# Tuning an antibody Fv against a molybdopterin synthase sulfur carrier subunit

The target is the molybdopterin synthase sulfur carrier subunit from Chloroflexota.

Target sequence (residues cited without a prefix): MLILAQVWLPSELQSFSNGQQIVDVVGTSVRQIVNNLDLIFPGIRQELYDEELDQIVGSIAVIVDGETSQLGFLEKVNENSEIHFLPAIGGGIHI

Starting Fv (heavy chain H: and light chain L:, each numbered sequentially): VH: QVQLQQPGAELVKPGASVKLSCKASGYTSTDYDIHWVKQRPGRGLEWIGRINFENGIAAYNEKFKSKATLQVDKPSSTAYMQLSSLTSEDSAVYYCARSNLHKTYALDYWGQGTTLTVSS VL: QAVVTQESALTTSPGETVTLTCRSSTGAVTTRHLANWVQEKPDHLFTGLIGGTSNRIPGVPARFSGSLIGDKAALTITGGQTEDEAIYFCALYQGPDLVFGGGTKLTVL

Here is the predicted structure of the unmutated complex.
Amino acid sequence: MLILAQVWLPSELQSFSNGQQIVDVVGTSVRQIVNNLDLIFPGIRQELYDEELDQIVGSIAVIVDGETSQLGFLEKVNENSEIHFLPAIGGGIHI
Amino acid sequence: QVQLQQPGAELVKPGASVKLSCKASGYTSTDYDIHWVKQRPGRGLEWIGRINFENGIAAYNEKFKSKATLQVDKPSSTAYMQLSSLTSEDSAVYYCARSNLHKTYALDYWGQGTTLTVSS
Amino acid sequence: QAVVTQESALTTSPGETVTLTCRSSTGAVTTRHLANWVQEKPDHLFTGLIGGTSNRIPGVPARFSGSLIGDKAALTITGGQTEDEAIYFCALYQGPDLVFGGGTKLTVL
Repeated sequence: MLILAQVWLPSELQSFSNGQQIVDVVGTSVRQIVNNLDLIFPGIRQELYDEELDQIVGSIAVIVDGETSQLGFLEKVNENSEIHFLPAIGGGIHI
Repeated sequence: QVQLQQPGAELVKPGASVKLSCKASGYTSTDYDIHWVKQRPGRGLEWIGRINFENGIAAYNEKFKSKATLQVDKPSSTAYMQLSSLTSEDSAVYYCARSNLHKTYALDYWGQGTTLTVSS
Repeated sequence: QAVVTQESALTTSPGETVTLTCRSSTGAVTTRHLANWVQEKPDHLFTGLIGGTSNRIPGVPARFSGSLIGDKAALTITGGQTEDEAIYFCALYQGPDLVFGGGTKLTVL
């Protein structure tokens, strides 16, 4: 069964998608969404994933269905979820 | 050792379809994509598309979207490309190559190619 | 649609250093293009050399290196050998698509 989420890319990542802002991606967790996004747009995972910490890079906030994700990669994704990857703005704001 | 095995040649008639195979061995096929590449004499290489072996997510060159269909069969570790409505323009050598997912993105290992001849 | 351009031919000698380049019609080549370099030897023998701009594939001789030079991807062969005579293709990711250059025929005399 495919769970299809709507992913919104920030402008700084849209070079991977040739300017496409909104992409439908299959996945049931943020981790799966990031992995499958990389299959669609090779290289984008390197901008979202911190291999050393095994988590979303600290410079990116993940919003799932209007709520800032506290679970990061483990956050569950439902059919028709909206997922935003946004720059973590405010320099020095610690989450 | 990593191998991508392709039949050496296929002879088909115009208007027919053909299904080209690429059998992977010597590695865990579900960790990689398989790309398909067309080479005509003196014309360089054209990327047709790629398909992820684990989940079947595919991407296609727009030029080939109505010509080629990519599939994978996980139990046999075999990727397939079907080419439809064949014309003489489809006569070429077709390669499969794997790419290293999420890491180097390198097209590291290539099959030896299948020479497709479309002739009446 | 992007056009990827390479020198059509280059000549070098054994022991010399030669650099092949790869440019995109859409602008500067960056690490986001994940430049690939592939070698074709006679009878359709294709071997990957470099992916992700500079990542040498295991087993590829150390004389092959990938980089960005100015607005282009580059393959440098340091101390070229006679067996390096081949056609070298670059390929660049452009969004979901992979686009091959026309290939550079390297002659080693």

Every structure and binding effect described here is a prediction, and none has been measured.

## Round 1

H:Y105->K and L:Y93->V are made together, and computed binding goes down sharply. In the starting design, H:Y105 in CDR-H3 hydrogen-bonds to the target's D38 and lies against D38, P42, G43 and Q46. L:Y93 in CDR-L3 also rests on P42.

Aromatic rings make good partners for proline, and neither a flexible lysine nor a short valine offers a similar flat face. That may explain the loss, but the variant cannot be placed reliably on the target, and the effects of the two mutations cannot be separated. Both tyrosines stay.

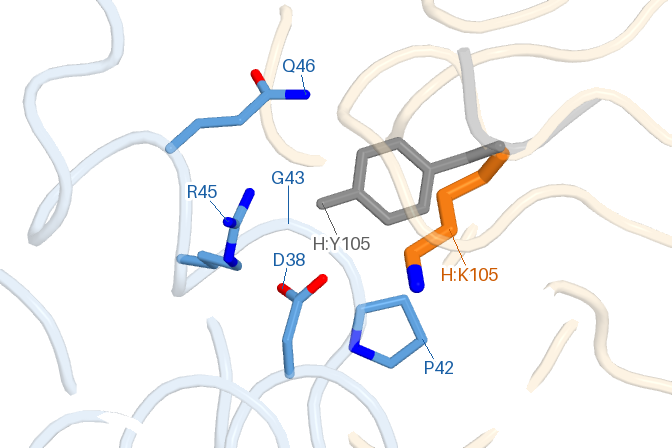
H:Y105->K laid onto the earlier design's pose, with the old side chain in gray, the new one in orange and target residues D38, P42, G43, R45 and Q46 in blue. Throughout, dashed lines are the polar contacts of just the one model drawn; the text counts only contacts that most of the models share.

## Round 2

Pairing H:H102->T with L:Y93->N sends computed binding far down. H:H102 in CDR-H3 sits against N35, D38 and R45 and hydrogen-bonds to D38. Threonine can form hydrogen bonds too, but may be too short to reach, while asparagine at L:93 takes away the ring beside P42. With no dependable pose for the variant, either mutation or both could be responsible. The starting design remains the best design so far.

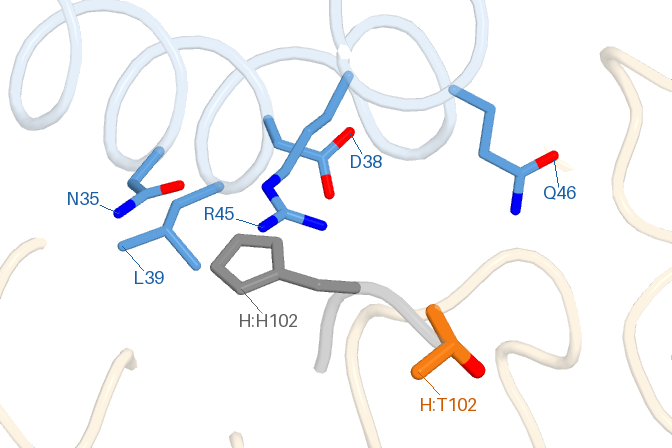
H:H102->T laid onto the earlier design's pose, near target residues N35, D38, L39, R45 and Q46.

## Round 3

With H:N52->Y alone, computed binding goes up. This CDR-H2 position touches L39, on a target helix, both before and after the mutation. Since the partner is unchanged, the gain probably comes from the quality of the contact: a tyrosine ring offers leucine a broader nonpolar surface than a small amide does. H:Y52 is carried forward in the best design so far.

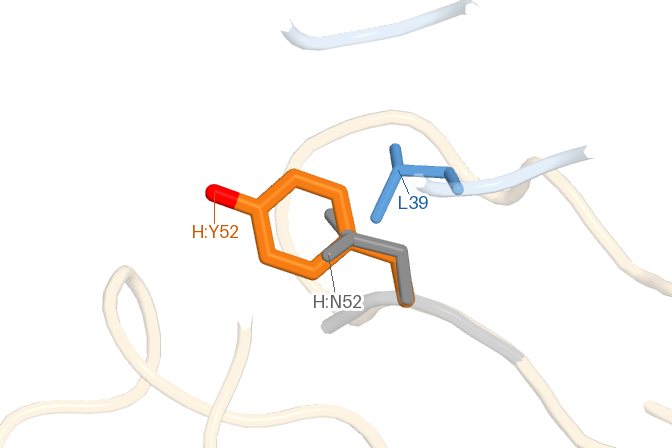
H:N52->Y beside target residue L39.

## Round 4

L:G95->L, in CDR-L3, brings computed binding down steeply. The glycine only grazes S15, F16, N18 and P42, and the leucine finds no lasting contact with the target. Elsewhere, L:P96 loses its contact with F41, and H:I57 loses its contact with N36.

Glycine fits tight spaces and allows backbone angles that other residues resist. Leucine may therefore reshape the loop or shift the whole Fv, which would account for an effect reaching the heavy chain. The glycine is kept.

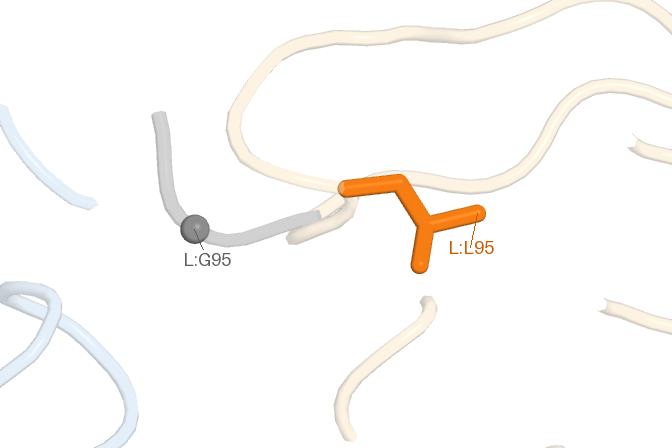
L:G95->L with the old binder laid onto the new pose and no target residue near enough to draw.

## Round 5

When H:H102->E is combined with L:Q94->L, computed binding goes down by a wide margin. The glutamate merely brushes R45, giving up the histidine's hydrogen bond to D38 and its close fit against N35 and D38. A negative charge near the acidic D38 is plausibly unwelcome.

In CDR-L3, position L:94 goes from a glancing contact with N18 to a hydrogen bond made through the binder's backbone. That bond does not rescue the pair, although the leucine's own effect is unknown. Neither mutation is kept.

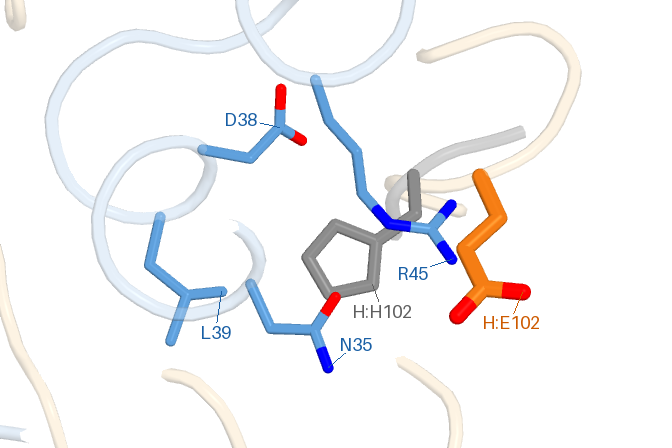
H:H102->E with target residues N35, D38, L39 and R45.

## Round 6

Two CDR-H2 mutations, H:R50->Y and H:Y52->M, together drive computed binding far down. H:R50 hydrogen-bonds to the backbone of L39 and I40 and leans on P42. Backbone carbonyls near the end of a helix suit a positively charged donor, and tyrosine lacks that charge. Methionine, meanwhile, removes the ring next to L39. The variant's pose is too uncertain to show which change matters more, and both are dropped.

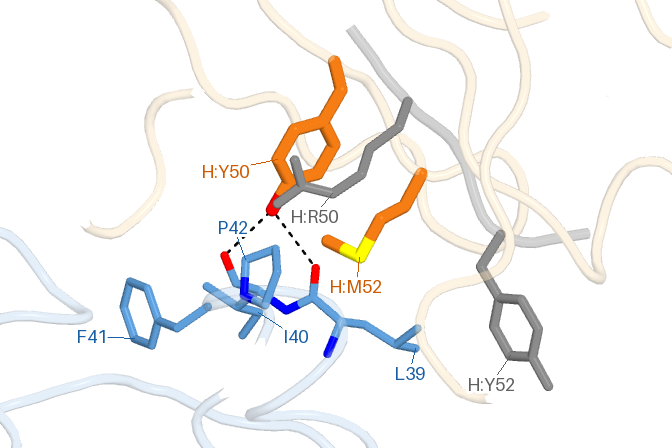
H:R50->Y and H:Y52->M near target residues L39, I40, F41 and P42.

## Round 7

The same positions receive H:R50->E and H:Y52->L, and computed binding goes down heavily. A charged glutamate cannot donate the hydrogen bonds that arginine makes to the backbone of L39 and I40. Leucine is a chemically reasonable neighbor for L39, but it cannot be judged apart from the glutamate, and no trustworthy pose emerges. The best design so far still carries only H:N52->Y.

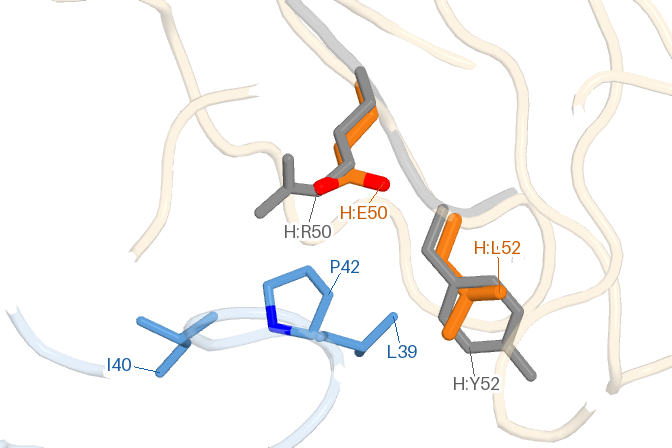
H:R50->E and H:Y52->L near target residues L39, I40 and P42.

## Round 8

L:L34->I, in CDR-L1, leaves computed binding essentially unchanged. Leucine touches P42 and G43, whereas isoleucine keeps only P42. The two side chains share their size and nonpolar character and differ in branching, so covering P42 seems to matter more here than exact shape. With nothing gained, L:L34 stays.

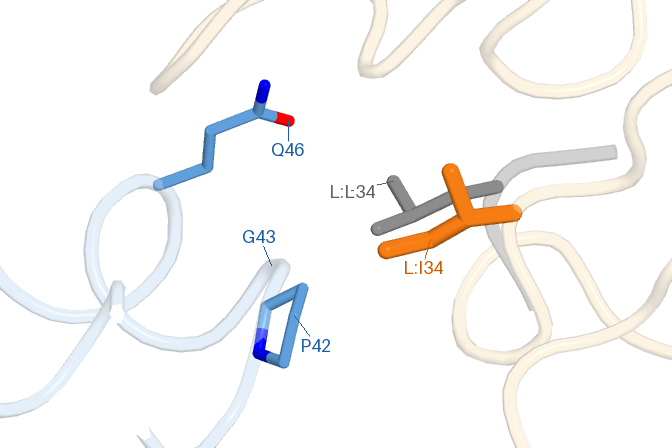
L:L34->I with target residues P42, G43 and Q46.

## Round 9

After L:P96->F, computed binding goes down. Both residues lie against F41 from this CDR-L3 position, so the contacts do not explain the decline. Proline may help hold the loop in shape, or phenylalanine may be too bulky to sit comfortably. The proline is retained.

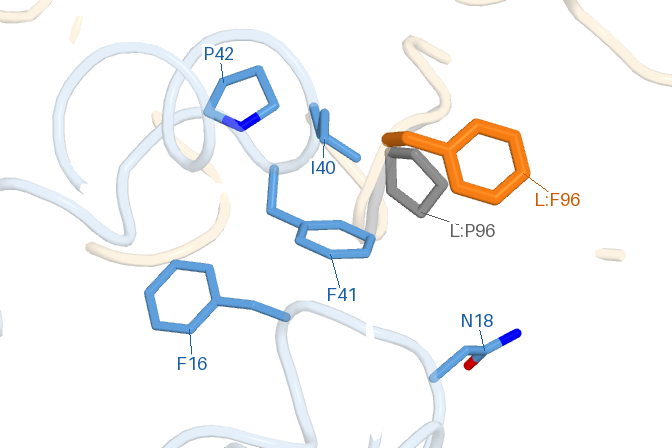
L:P96->F among target residues F16, N18, I40, F41 and P42.

## Round 10

L:L34->N takes computed binding a long way down. Asparagine gains a hydrogen bond to Q46 but gives up leucine's contacts with P42 and G43. Isoleucine, which keeps P42, is tolerated in round 8, so the likely requirement is nonpolar contact with that proline. A new hydrogen bond can be poor compensation, because both partners must give up bonds to water to form it. The mutation is discarded.

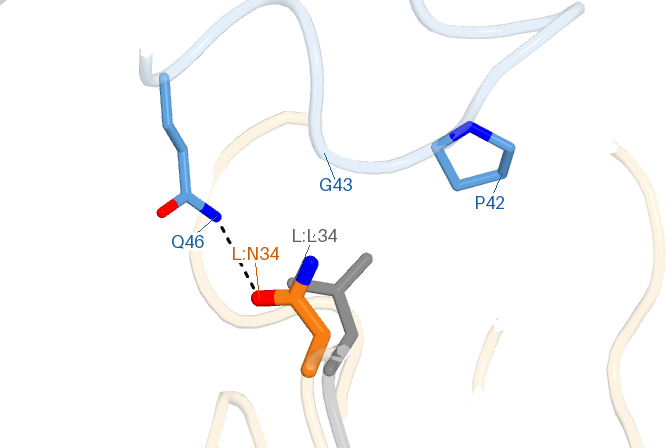
L:L34->N with target residues P42, G43 and Q46.

## Round 11

H:R50->K and H:L101->I arrive together, and computed binding goes up. Lysine keeps the positive charge and the hydrogen bond to the L39 backbone, though it loses arginine's contacts with I40 and P42. In CDR-H3, isoleucine rests on L39 just as leucine does.

Other residues gain partners: H:I57 now reaches V26, and H:H102 reaches L39. This suggests that the heavy-chain loops settle more snugly around L39, although neither mutation can be credited alone. Both join H:Y52 in the best design so far.

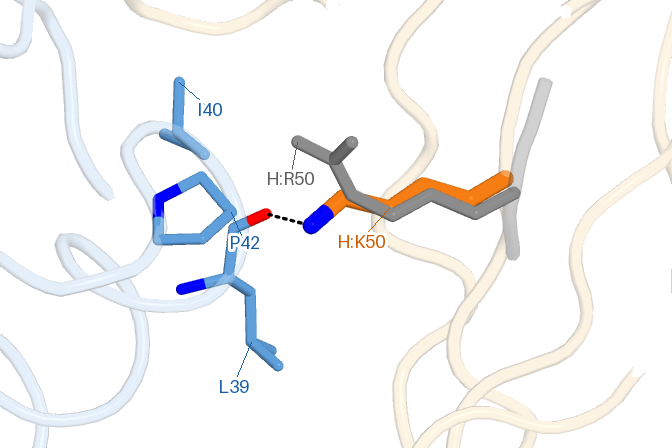
H:R50->K beside target residues L39, I40 and P42.

## Round 12

With H:I101->N, computed binding goes down sharply. Asparagine still touches L39, but the surrounding interface loosens. H:I57 leaves V26, the backbone of H:K103 loses its hydrogen bond to Q46, and H:Y105 loses one to the G43 backbone. Leucine and isoleucine both serve at H:101, so a nonpolar side chain against L39 probably helps seat CDR-H3 in a way that an amide cannot. H:I101 stays.

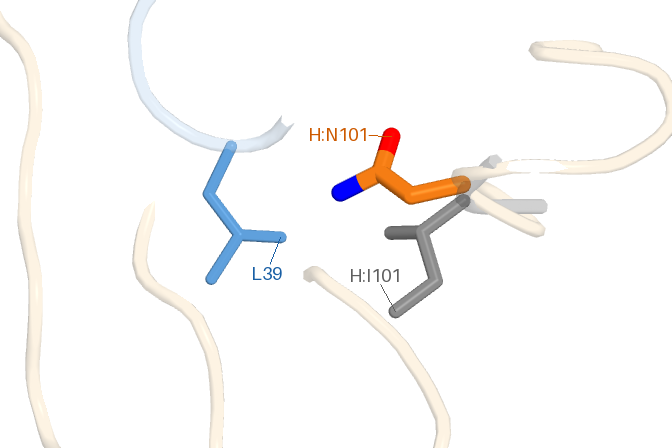
H:I101->N beside target residue L39.

## Round 13

The combination of H:K50->Y and H:H102->N pushes computed binding far down. It removes both the lysine that bonds to the L39 backbone and the histidine ring that spans N35, D38, L39 and R45. Asparagine can mimic some of histidine's hydrogen bonding, but offers less surface. The variant has no reliable placement, so the loss cannot be assigned to either position, and neither mutation is carried forward.

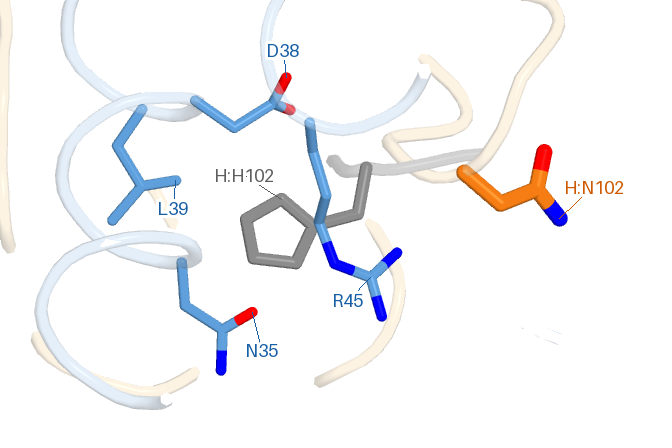
H:H102->N with target residues N35, D38, L39 and R45.

## Round 14

H:K50->Q is made alone, and computed binding goes down steeply. Glutamine preserves the hydrogen bond to the L39 backbone, yet H:I57 loses V26 and H:Y105 loses its bond to the G43 backbone. The L39 hydrogen bond is evidently not enough. Positive charge is the likely missing feature, which fits the acceptance of arginine and lysine and the poor showing of the pairs containing tyrosine or glutamate here. The lysine is kept.

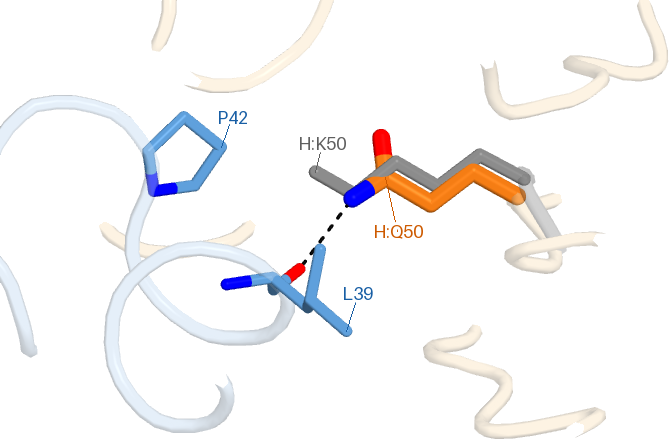
H:K50->Q near target residues L39 and P42.

## Round 15

H:Y105->L sends computed binding down by a large margin. In the best design so far, this tyrosine hydrogen-bonds to D38 and the G43 backbone while lying across D38, P42 and G43. Leucine is nonpolar but has neither the flat ring nor the hydroxyl. This single mutation shows that the prediction depends on the tyrosine, though the variant's uncertain pose leaves open which feature matters more. H:Y105 stays.

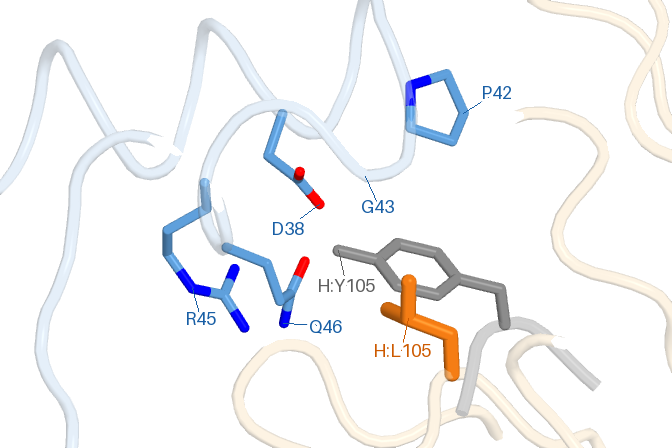
H:Y105->L with target residues D38, P42, G43, R45 and Q46.

## What this target wants from a binder

The best design overall carries H:N52->Y, H:R50->K and H:L101->I. Its computed binding is higher than that of the starting design, and its interface is predicted with confidence.

Final Fv: VH: QVQLQQPGAELVKPGASVKLSCKASGYTSTDYDIHWVKQRPGRGLEWIGKIYFENGIAAYNEKFKSKATLQVDKPSSTAYMQLSSLTSEDSAVYYCARSNIHKTYALDYWGQGTTLTVSS VL: QAVVTQESALTTSPGETVTLTCRSSTGAVTTRHLANWVQEKPDHLFTGLIGGTSNRIPGVPARFSGSLIGDKAALTITGGQTEDEAIYFCALYQGPDLVFGGGTKLTVL

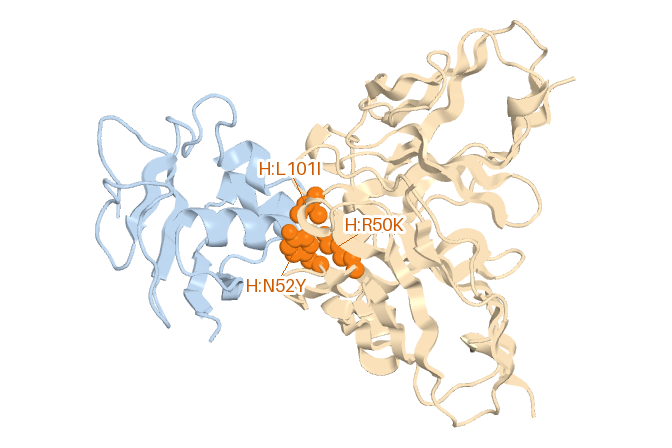
The whole final complex, with the target in pale blue, the binder in pale orange and the mutated side chains H:K50, H:Y52 and H:I101 as orange spheres.

The predictions favor a binder centered on the target's stretch from D38 to G43. Around L39, they prefer tyrosine to asparagine at H:52, a branched nonpolar side chain at H:101, and a positively charged donor to the target backbone at H:50. At D38, they favor rings that can also hydrogen-bond, namely H:Y105 and H:H102. At P42, they favor nonpolar cover from leucine or isoleucine at L:34, alongside the rings of H:Y105 and L:Y93. The case for H:H102 and L:Y93 is less direct, because they are only mutated in pairs.

Around this center, H:N55 bonds to N36, H:I57 touches V26, N36 and L39, and salt bridges join L:R32 to E47 and H:K103 to E51. These positions are never mutated, so their importance is untested.

The predictions disfavor asparagine at the nonpolar positions H:101 and L:34, loss of the charge at H:50, and bulky replacements for L:G95 or L:P96. Keeping or adding a hydrogen bond does not by itself protect computed binding. The predicted gains come from adjusting the side chains around L39 while preserving the charge, rings and loop residues that appear to hold the rest of the interface in place.